# Reshaping a nanobody against an XRE family regulator

The target is an XRE family DNA-binding transcriptional regulator from Actinomycetes, or possibly one domain of it.

Target sequence: MRTISMQWNLRQVMADRGLFQTSQLLPLLEERGIHLTREHVYRLVTKPPQRLNTDVFVALCDALGCTPNDLVVPVVEQRPAAKTGTTDSGPKIGSLRPVRAKVRRPDGA

Starting nanobody, numbered sequentially along the chain: QVQLVESGGGLVQPGRSLRLSCAASGYPGRISYMAWYRQAPGKQRELVASILGDKYTNYADSVKGRFTISRDNGKNTVYLQMNSLKPEDTAVYYCNVISKEYWGQGTQVTVSS

Folding the sequences together gives this model.
């Protein structure tokens, strides 16, 4: 059985770029035609959204110079069905990730 | 396809300066995030400096006050001005754009007496 959840990385992506205050995101979004309140931007940075306007999503990617995969990381767990409810944790995946970071993309050369 | 070409590396004496350049091509429009990383032998690749847009910069503590990241206003080119170079700055310097998505081939910087 596969369990799918989401890791929302907006705060980390901002921090990697030296943006440590959520208010710094407001003018970047306004430049791209996205007009959110400070409170809305605060919630967006601090809590995973259940719903996200795609215009906002692509504006975040452009403003921060990142890809959708940098912001939204699917978390996949594979559990044996027979072990459901017998332990409070399954085997760790170790240090390997199911999806490698991209390095070069398909130029065919 | 995005291609990155670094230049400006070389061998210099401690206390001297170098300026690295990285030109990005094959991206439609302006790249918002551009960065320099470095990797010394036997060490992990580390962030040296990044710039978001033309305004938000970030620097590793080890280079603050000595290195300056900047970019060309009209093109996807990022620079790293490296002043007061130390032997500890010896590494291959890599250009990175769009988070960790695209990397250049690297340029060697060697600081030695």
């Amino acid at each position: 059985m596969r369990t799918i959840s989401m890791q929302w990385n907006l705060r980390q992506v901002m921090a990697d770029r030296g943006l440590f205050q959520t208010s710094q995101l407001l003018p970047l979004l306004e430049e791209r035609g996205i007009h959110l309140t400070r409170e809305h931007v605060y919630r967006l940075v601090t809590k995973p959204p259940q719903r996200l306007n795609t215009d906002v999503f692509v504006a975040l990617c452009d403003a921060l110079g990142c890809t959708p995969n940098d912001l939204v990381v699917p978390v996949v767990e594979q559990r044996p069905a027979a072990k459901t409810g017998t332990t409070d944790s399954g085997p760790k995946i170790g240090s390997l990730r199911p999806v490698r970071a991209k390095v070069r993309r398909p130029d065919g050369a | 396809q995005v291609q990155l070409v670094e230049s400006g590396g070389g061998l210099v004496q401690p206390g001297r300066s170098l300026r690295l350049s990285c030109a990005a091509s094959g991206y439609p429009g302006r790249i918002s995030y551009m960065a320099w990383y470095r990797q010394a032998p036997g060490k992990q690749r580390e962030l040296v400096a990044s710039i978001l847009g033309d305004k938000y910069t970030n620097y590793a503590d080890s280079v603050k006050g000595r290195f300056t990241i900047s970019r060309d206003n009209g093109k996807n080119t990022v620079y790293l001005q490296m002043n007061s170079l130390k032997p500890e700055d010896t590494a291959v310097y890599y250009c990175n754009v769009i988070s960790k998505e695209y990397w250049g081939q690297g340029t060697q910087v060697t600081v030695s007496s």

None of these binders has been made or tested, so all structures and binding effects are computed predictions.

## The CDR loops and their neighbors

Would Y33I, S50I, I98L and K100Y together make the nanobody bind any differently from the starting design?

Prediction: Yes, more weakly, so the start remains the current lead. There, CDR1's Y33 rests against target R17 and G65, and CDR3's I98 against target C66. Binder S50 only grazes target D16, and binder K100 has no stable partner. The candidate has no reliable pose, and no single substitution can be blamed.

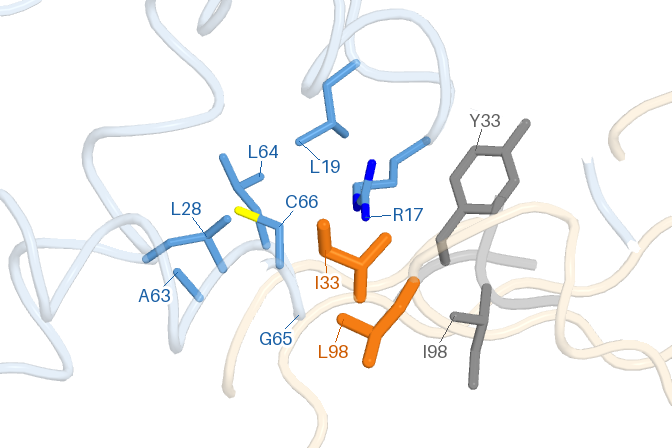
Y33I and I98L near target R17, G65 and C66, with old side chains gray, new ones orange and target residues blue. Each close-up shows one of several predicted models, with close polar atoms joined by dashes; the text follows the consensus of the predictions, so the two can differ.

Can I order S50Q with K55R without worrying about losing binding?

Prediction: Yes, binding should improve, and this becomes the current lead. In CDR2, the longer Q50 lies against target R17 and hydrogen bonds to the backbone of D16 and R17. Where K55 had no lasting contact, R55 lies along target P27 and L28 and forms a salt bridge with E31. Binder Y56 also gains a hydrogen bond to the target's Q24 backbone. Either substitution, or both, could account for the gain.

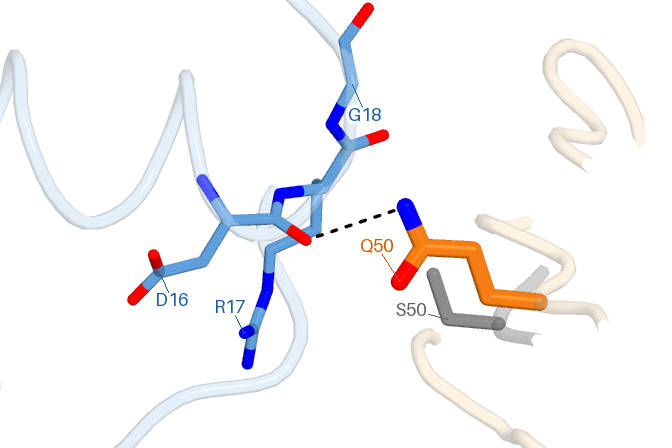
S50Q beside target D16, R17 and G18.

How does L52W fare against the target compared with the current lead?

Prediction: It fares far worse and is dropped. CDR2's L52 nestles among target R17, L19 and L64, a largely greasy patch. Tryptophan leaves no dependable pose, probably because its rigid double ring cannot fit where leucine does.

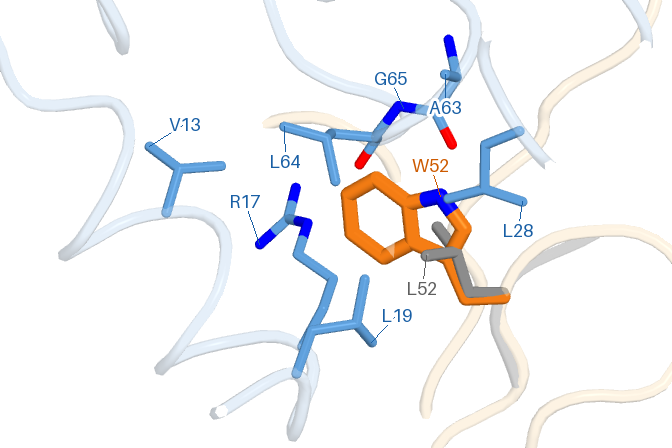
L52W, laid onto the earlier design's pose, near target R17, L19 and L64.

Do R55H and N58Q together impair binding?

Prediction: Yes, binding is impaired, and the lead stays. H55 loses arginine's contacts with target P27, L28 and E31, while binder Y56 loses its Q24 hydrogen bond and L28 contact. Q58, like N58, merely brushes the target around R17 and G18. The shorter, mostly neutral histidine is the likelier cause, though it is not tested alone.

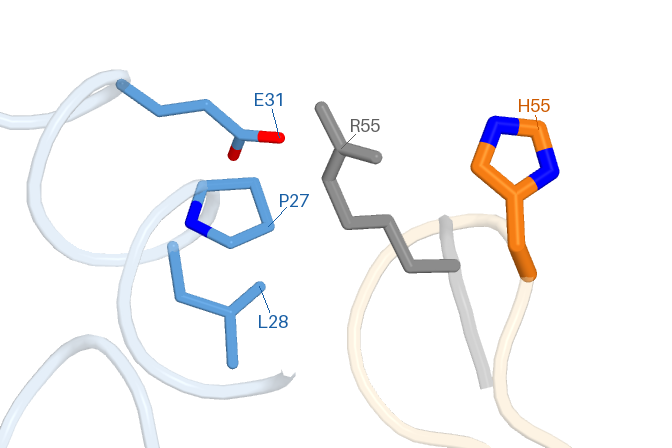
R55H beside target P27, L28 and E31.

## CDR1 and CDR2 along the target surface

Would S32T, L52V, N58M and I98S change how well the nanobody binds?

Prediction: Yes, it binds far more weakly, and the set is discarded. In the lead, binder S32 and N58 make only light contact, L52 fills its patch, and I98 touches target C66 while its backbone hydrogen bonds to R17. No trustworthy pose remains. Valine may underfill leucine's place, but the other substitutions could matter too.

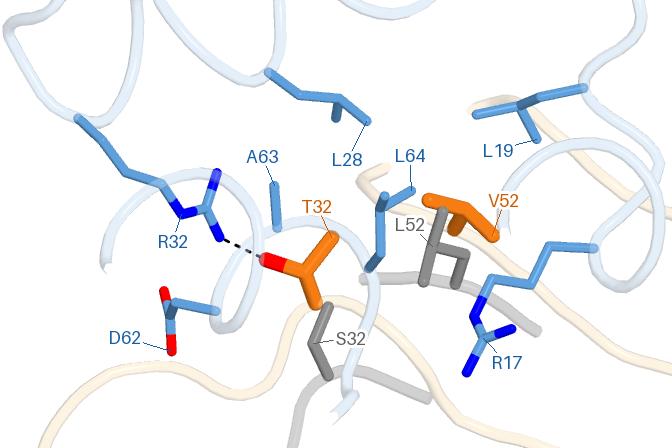
L52V and S32T near target L19, D62 and L64.

Can I order S32V, L52F, Y56N and S99G together without risking binding?

Prediction: No, binding likely drops sharply, so the lead is kept. Binder S32 and S99 only skim the target, but L52 and Y56 supply close nonpolar packing, with the tyrosine lying across target L19, Q24 and L28. Swapping that ring for a small amide while enlarging L52 plausibly explains why no convincing pose emerges.

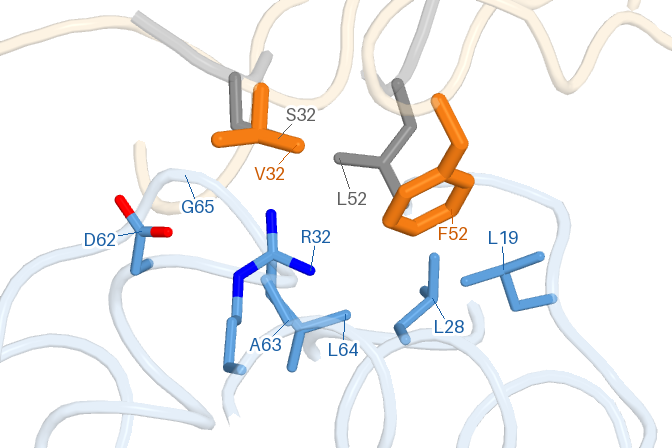
L52F and S32V near target L19, D62 and L64.

How does a candidate with R30N, S32R, Y33Q and Y56D compare with the current lead?

Prediction: It fares far worse and is set aside. In the lead, binder R30 and S32 sit lightly by target D62, Y33 covers target R17 and G65, and Y56 lies against the target's leucines. The candidate finds no clear pose. Losing both rings and putting a charge beside those leucines may contribute, as may crowding at binder position 32.

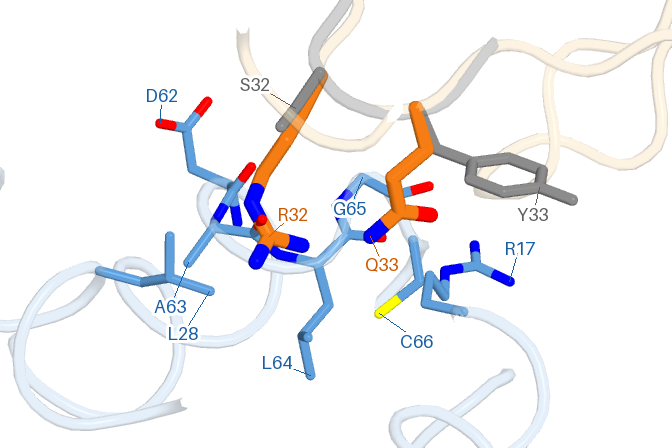
Y33Q and S32R, laid onto the earlier design's pose, near target R17, D62 and G65.

Does L52P impair binding?

Prediction: Yes, severely, so leucine stays. Its packing against target R17, L19 and L64 gives way to an uncertain pose. Proline reaches less far and constrains the backbone. With tryptophan also failing alone, the site seems to need leucine's shape as well as its nonpolar character.

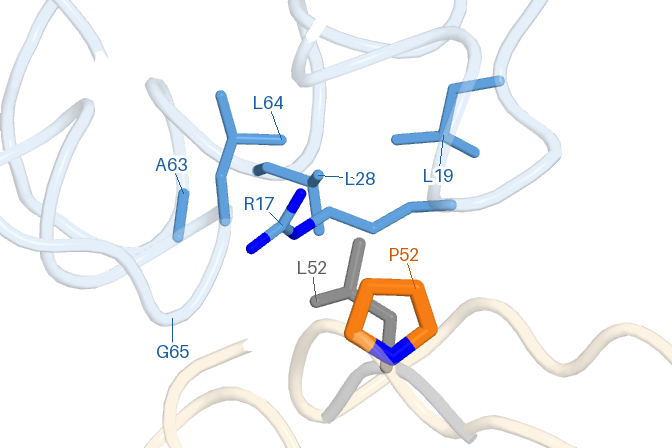
L52P near target R17, L19 and L64.

Would N58W make any difference to binding?

Prediction: Yes, the nanobody binds much more weakly, and N58 is retained. This CDR2 asparagine only grazes target R17 and G18, yet tryptophan leaves no reliable pose. Those faint contacts do not explain so large a loss, although there may be little room for a bulky ring.

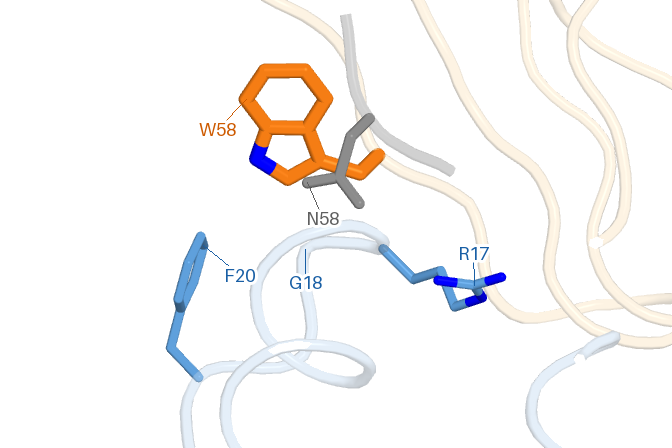
N58W beside target R17, G18 and F20.

## CDR3 and CDR1 around target R17

Can I order S99T without fear of losing binding?

Prediction: No, binding likely drops, and the lead is unchanged. CDR3's S99 is only loosely in touch with target G65 and D70. T99 packs against and hydrogen bonds to target R17 and adds a backbone hydrogen bond with G65, while binder R55 loses contact with target P27. The contacts do not clearly explain the decline, a reminder that new bonds need not mean a better design.

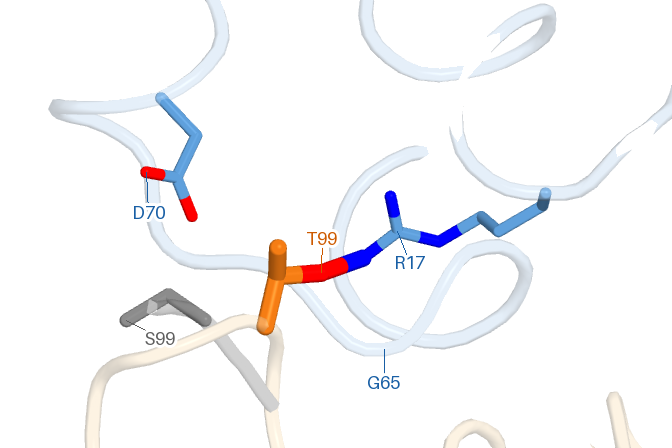
S99T near target R17, G65 and D70.

How does I98N fare next to the current lead?

Prediction: It fares better and becomes the current lead. N98 keeps the backbone hydrogen bond to target R17 but rests on G65 instead of C66. Binder Y33 gives up its G65 contact, and binder R30 gains a salt bridge with target D62. A polar amide may suit this stretch of target backbone better than a branched hydrocarbon does.

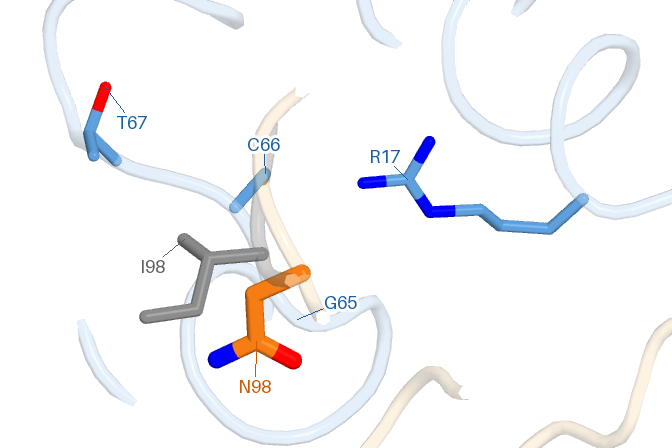
I98N near target R17, G65 and C66.

Do R30N, Y33H, S99D and K100R together impair binding?

Prediction: No, they improve it, and all are carried forward as the current lead. The pose shifts. Binder N30 replaces arginine's salt bridge to target D62 with a hydrogen bond, removing a positive charge from beside target R32. H33 lies against target R17 as tyrosine did, while binder Q50 loses its hydrogen bond to that residue's backbone.

In CDR3, two largely idle positions gain salt bridges: D99 with target R17, and binder R100 with target D70. Each also nears like charge, D99 at target D16 and binder R100 at target R17 and R100. The pairings may outweigh that repulsion, but no substitution can take sole credit.

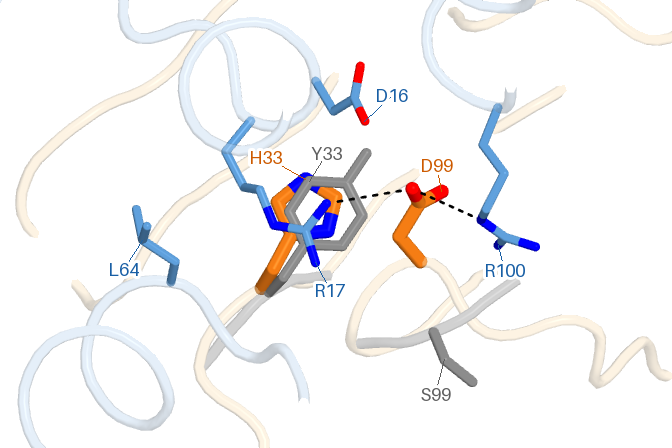
Y33H and S99D near target D16 and R17, with the old binder laid onto the new pose.

## Beside the target's backbone

Would S32A leave binding any different from the current lead's?

Prediction: Yes, far weaker, so serine stays. In this lead, CDR1's S32 hydrogen bonds to the backbone of target D62. Alanine removes only the hydroxyl, yet no dependable pose survives, suggesting that this bond helps seat the loop.

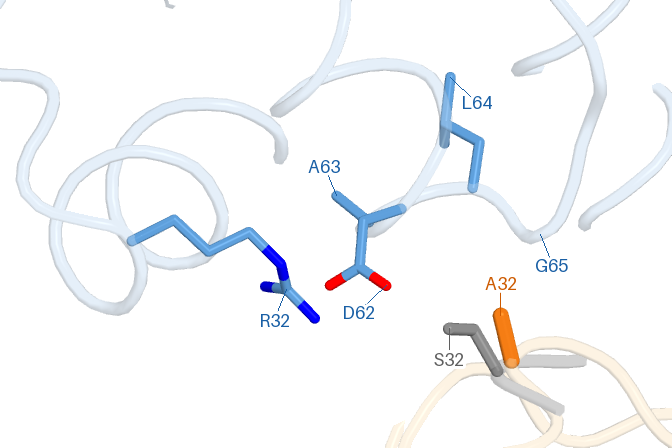
S32A, laid onto the earlier design's pose, near target D62, A63 and G65.

Can I order H33Y with N98G and count on keeping binding?

Prediction: No, binding likely falls steeply, and the pair is rejected. Y33 still lies on target R17, but G98 hardly reaches target G65, where asparagine packed. The pose moves, and binder N30 loses its hydrogen bond to target D62, though Q50 regains its bond to the R17 backbone. Tyrosine served in earlier leads, so a CDR3 loosened by glycine is a reasonable but unproven suspect.

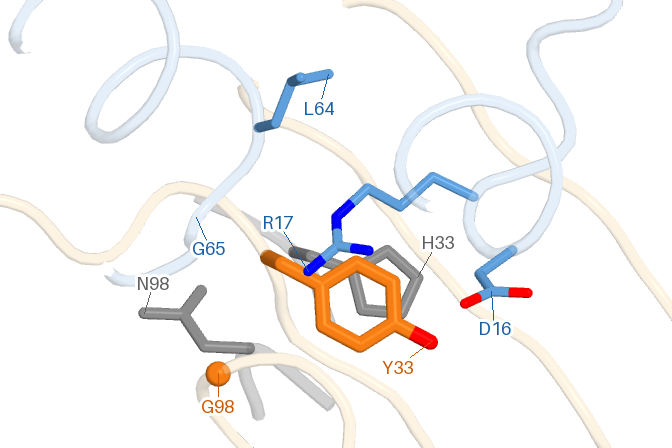
H33Y and N98G near target R17 and G65.

How does the S32M and Y56G candidate fare against the target?

Prediction: Far worse than the current lead, which stands. Methionine cannot make serine's hydrogen bond to target D62, and glycine strips away the ring that covers target L19, Q24 and L28. Either loss could explain the lack of a convincing pose.

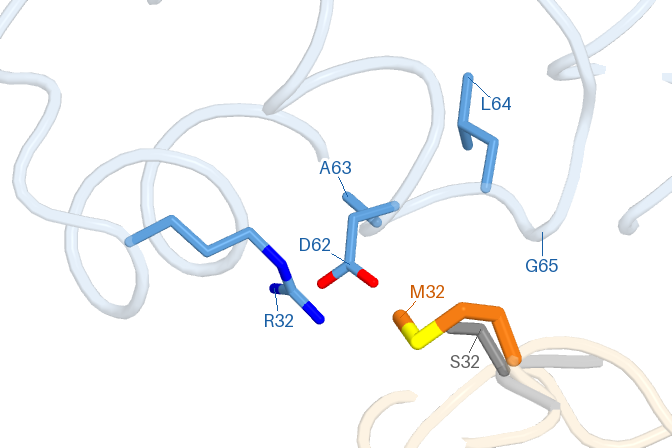
S32M, laid onto the earlier design's pose, near target D62, A63 and L64.

Does N58R impair binding?

Prediction: Yes, heavily, and it is not kept. In this lead, N58 sits against target G18 and hydrogen bonds to its backbone. Arginine leaves no reliable pose. Like tryptophan, it may be too large for this close approach, and its charge may be unwelcome near target R17.

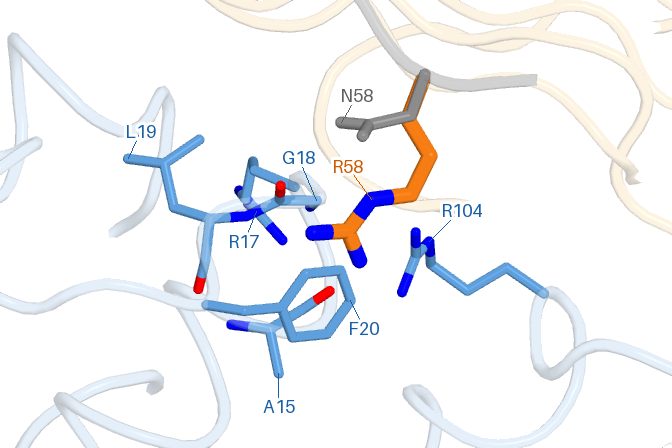
N58R, laid onto the earlier design's pose, near target R17, G18 and F20.

## What this target wants

The best design overall carries R30N, Y33H, S50Q, K55R, I98N, S99D and K100R. It is predicted to bind far better than the start, with a confidently modelled interface.

Final sequence: QVQLVESGGGLVQPGRSLRLSCAASGYPGNISHMAWYRQAPGKQRELVAQILGDRYTNYADSVKGRFTISRDNGKNTVYLQMNSLKPEDTAVYYCNVNDREYWGQGTQVTVSS

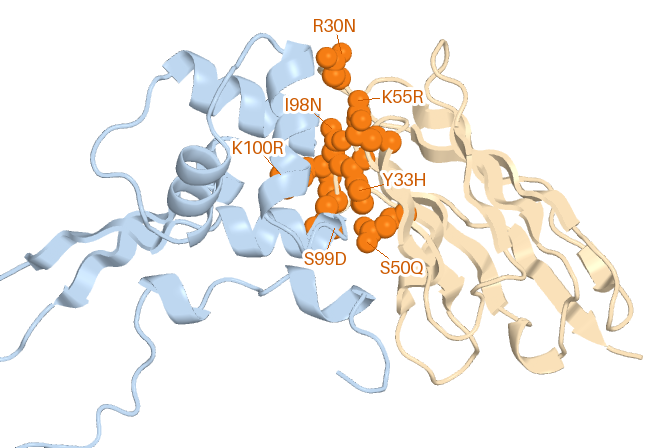
The final complex, with the target pale blue, the binder pale orange and side chains that differ from the start as orange spheres.

The predictions favor a binder that surrounds target R17, with H33, Q50 and L52 packed against it and D99 pairing with its charge. They favor leucine at binder position 52, against target L19 and L64, and tyrosine at 56, across target L19, Q24 and L28. Long, positive side chains at binder positions 55 and 100 reach target E31 and D70, although these, like Q50, H33 and D99, enter only in combinations.

Small polar side chains suit the remaining loop contacts: binder S32 and N30 at target D62, N58 at G18, and N98 at G65. Framework Y37 also touches target V103, but its role is untested.

The predictions argue most clearly against tryptophan or proline at binder position 52, large side chains at 58, and removing the hydroxyl at 32. Threonine at 99 is also disfavored in the design where it is tried. Replacing Y56, shortening R55 and putting glycine at 98 all look risky, though each is seen only alongside other substitutions.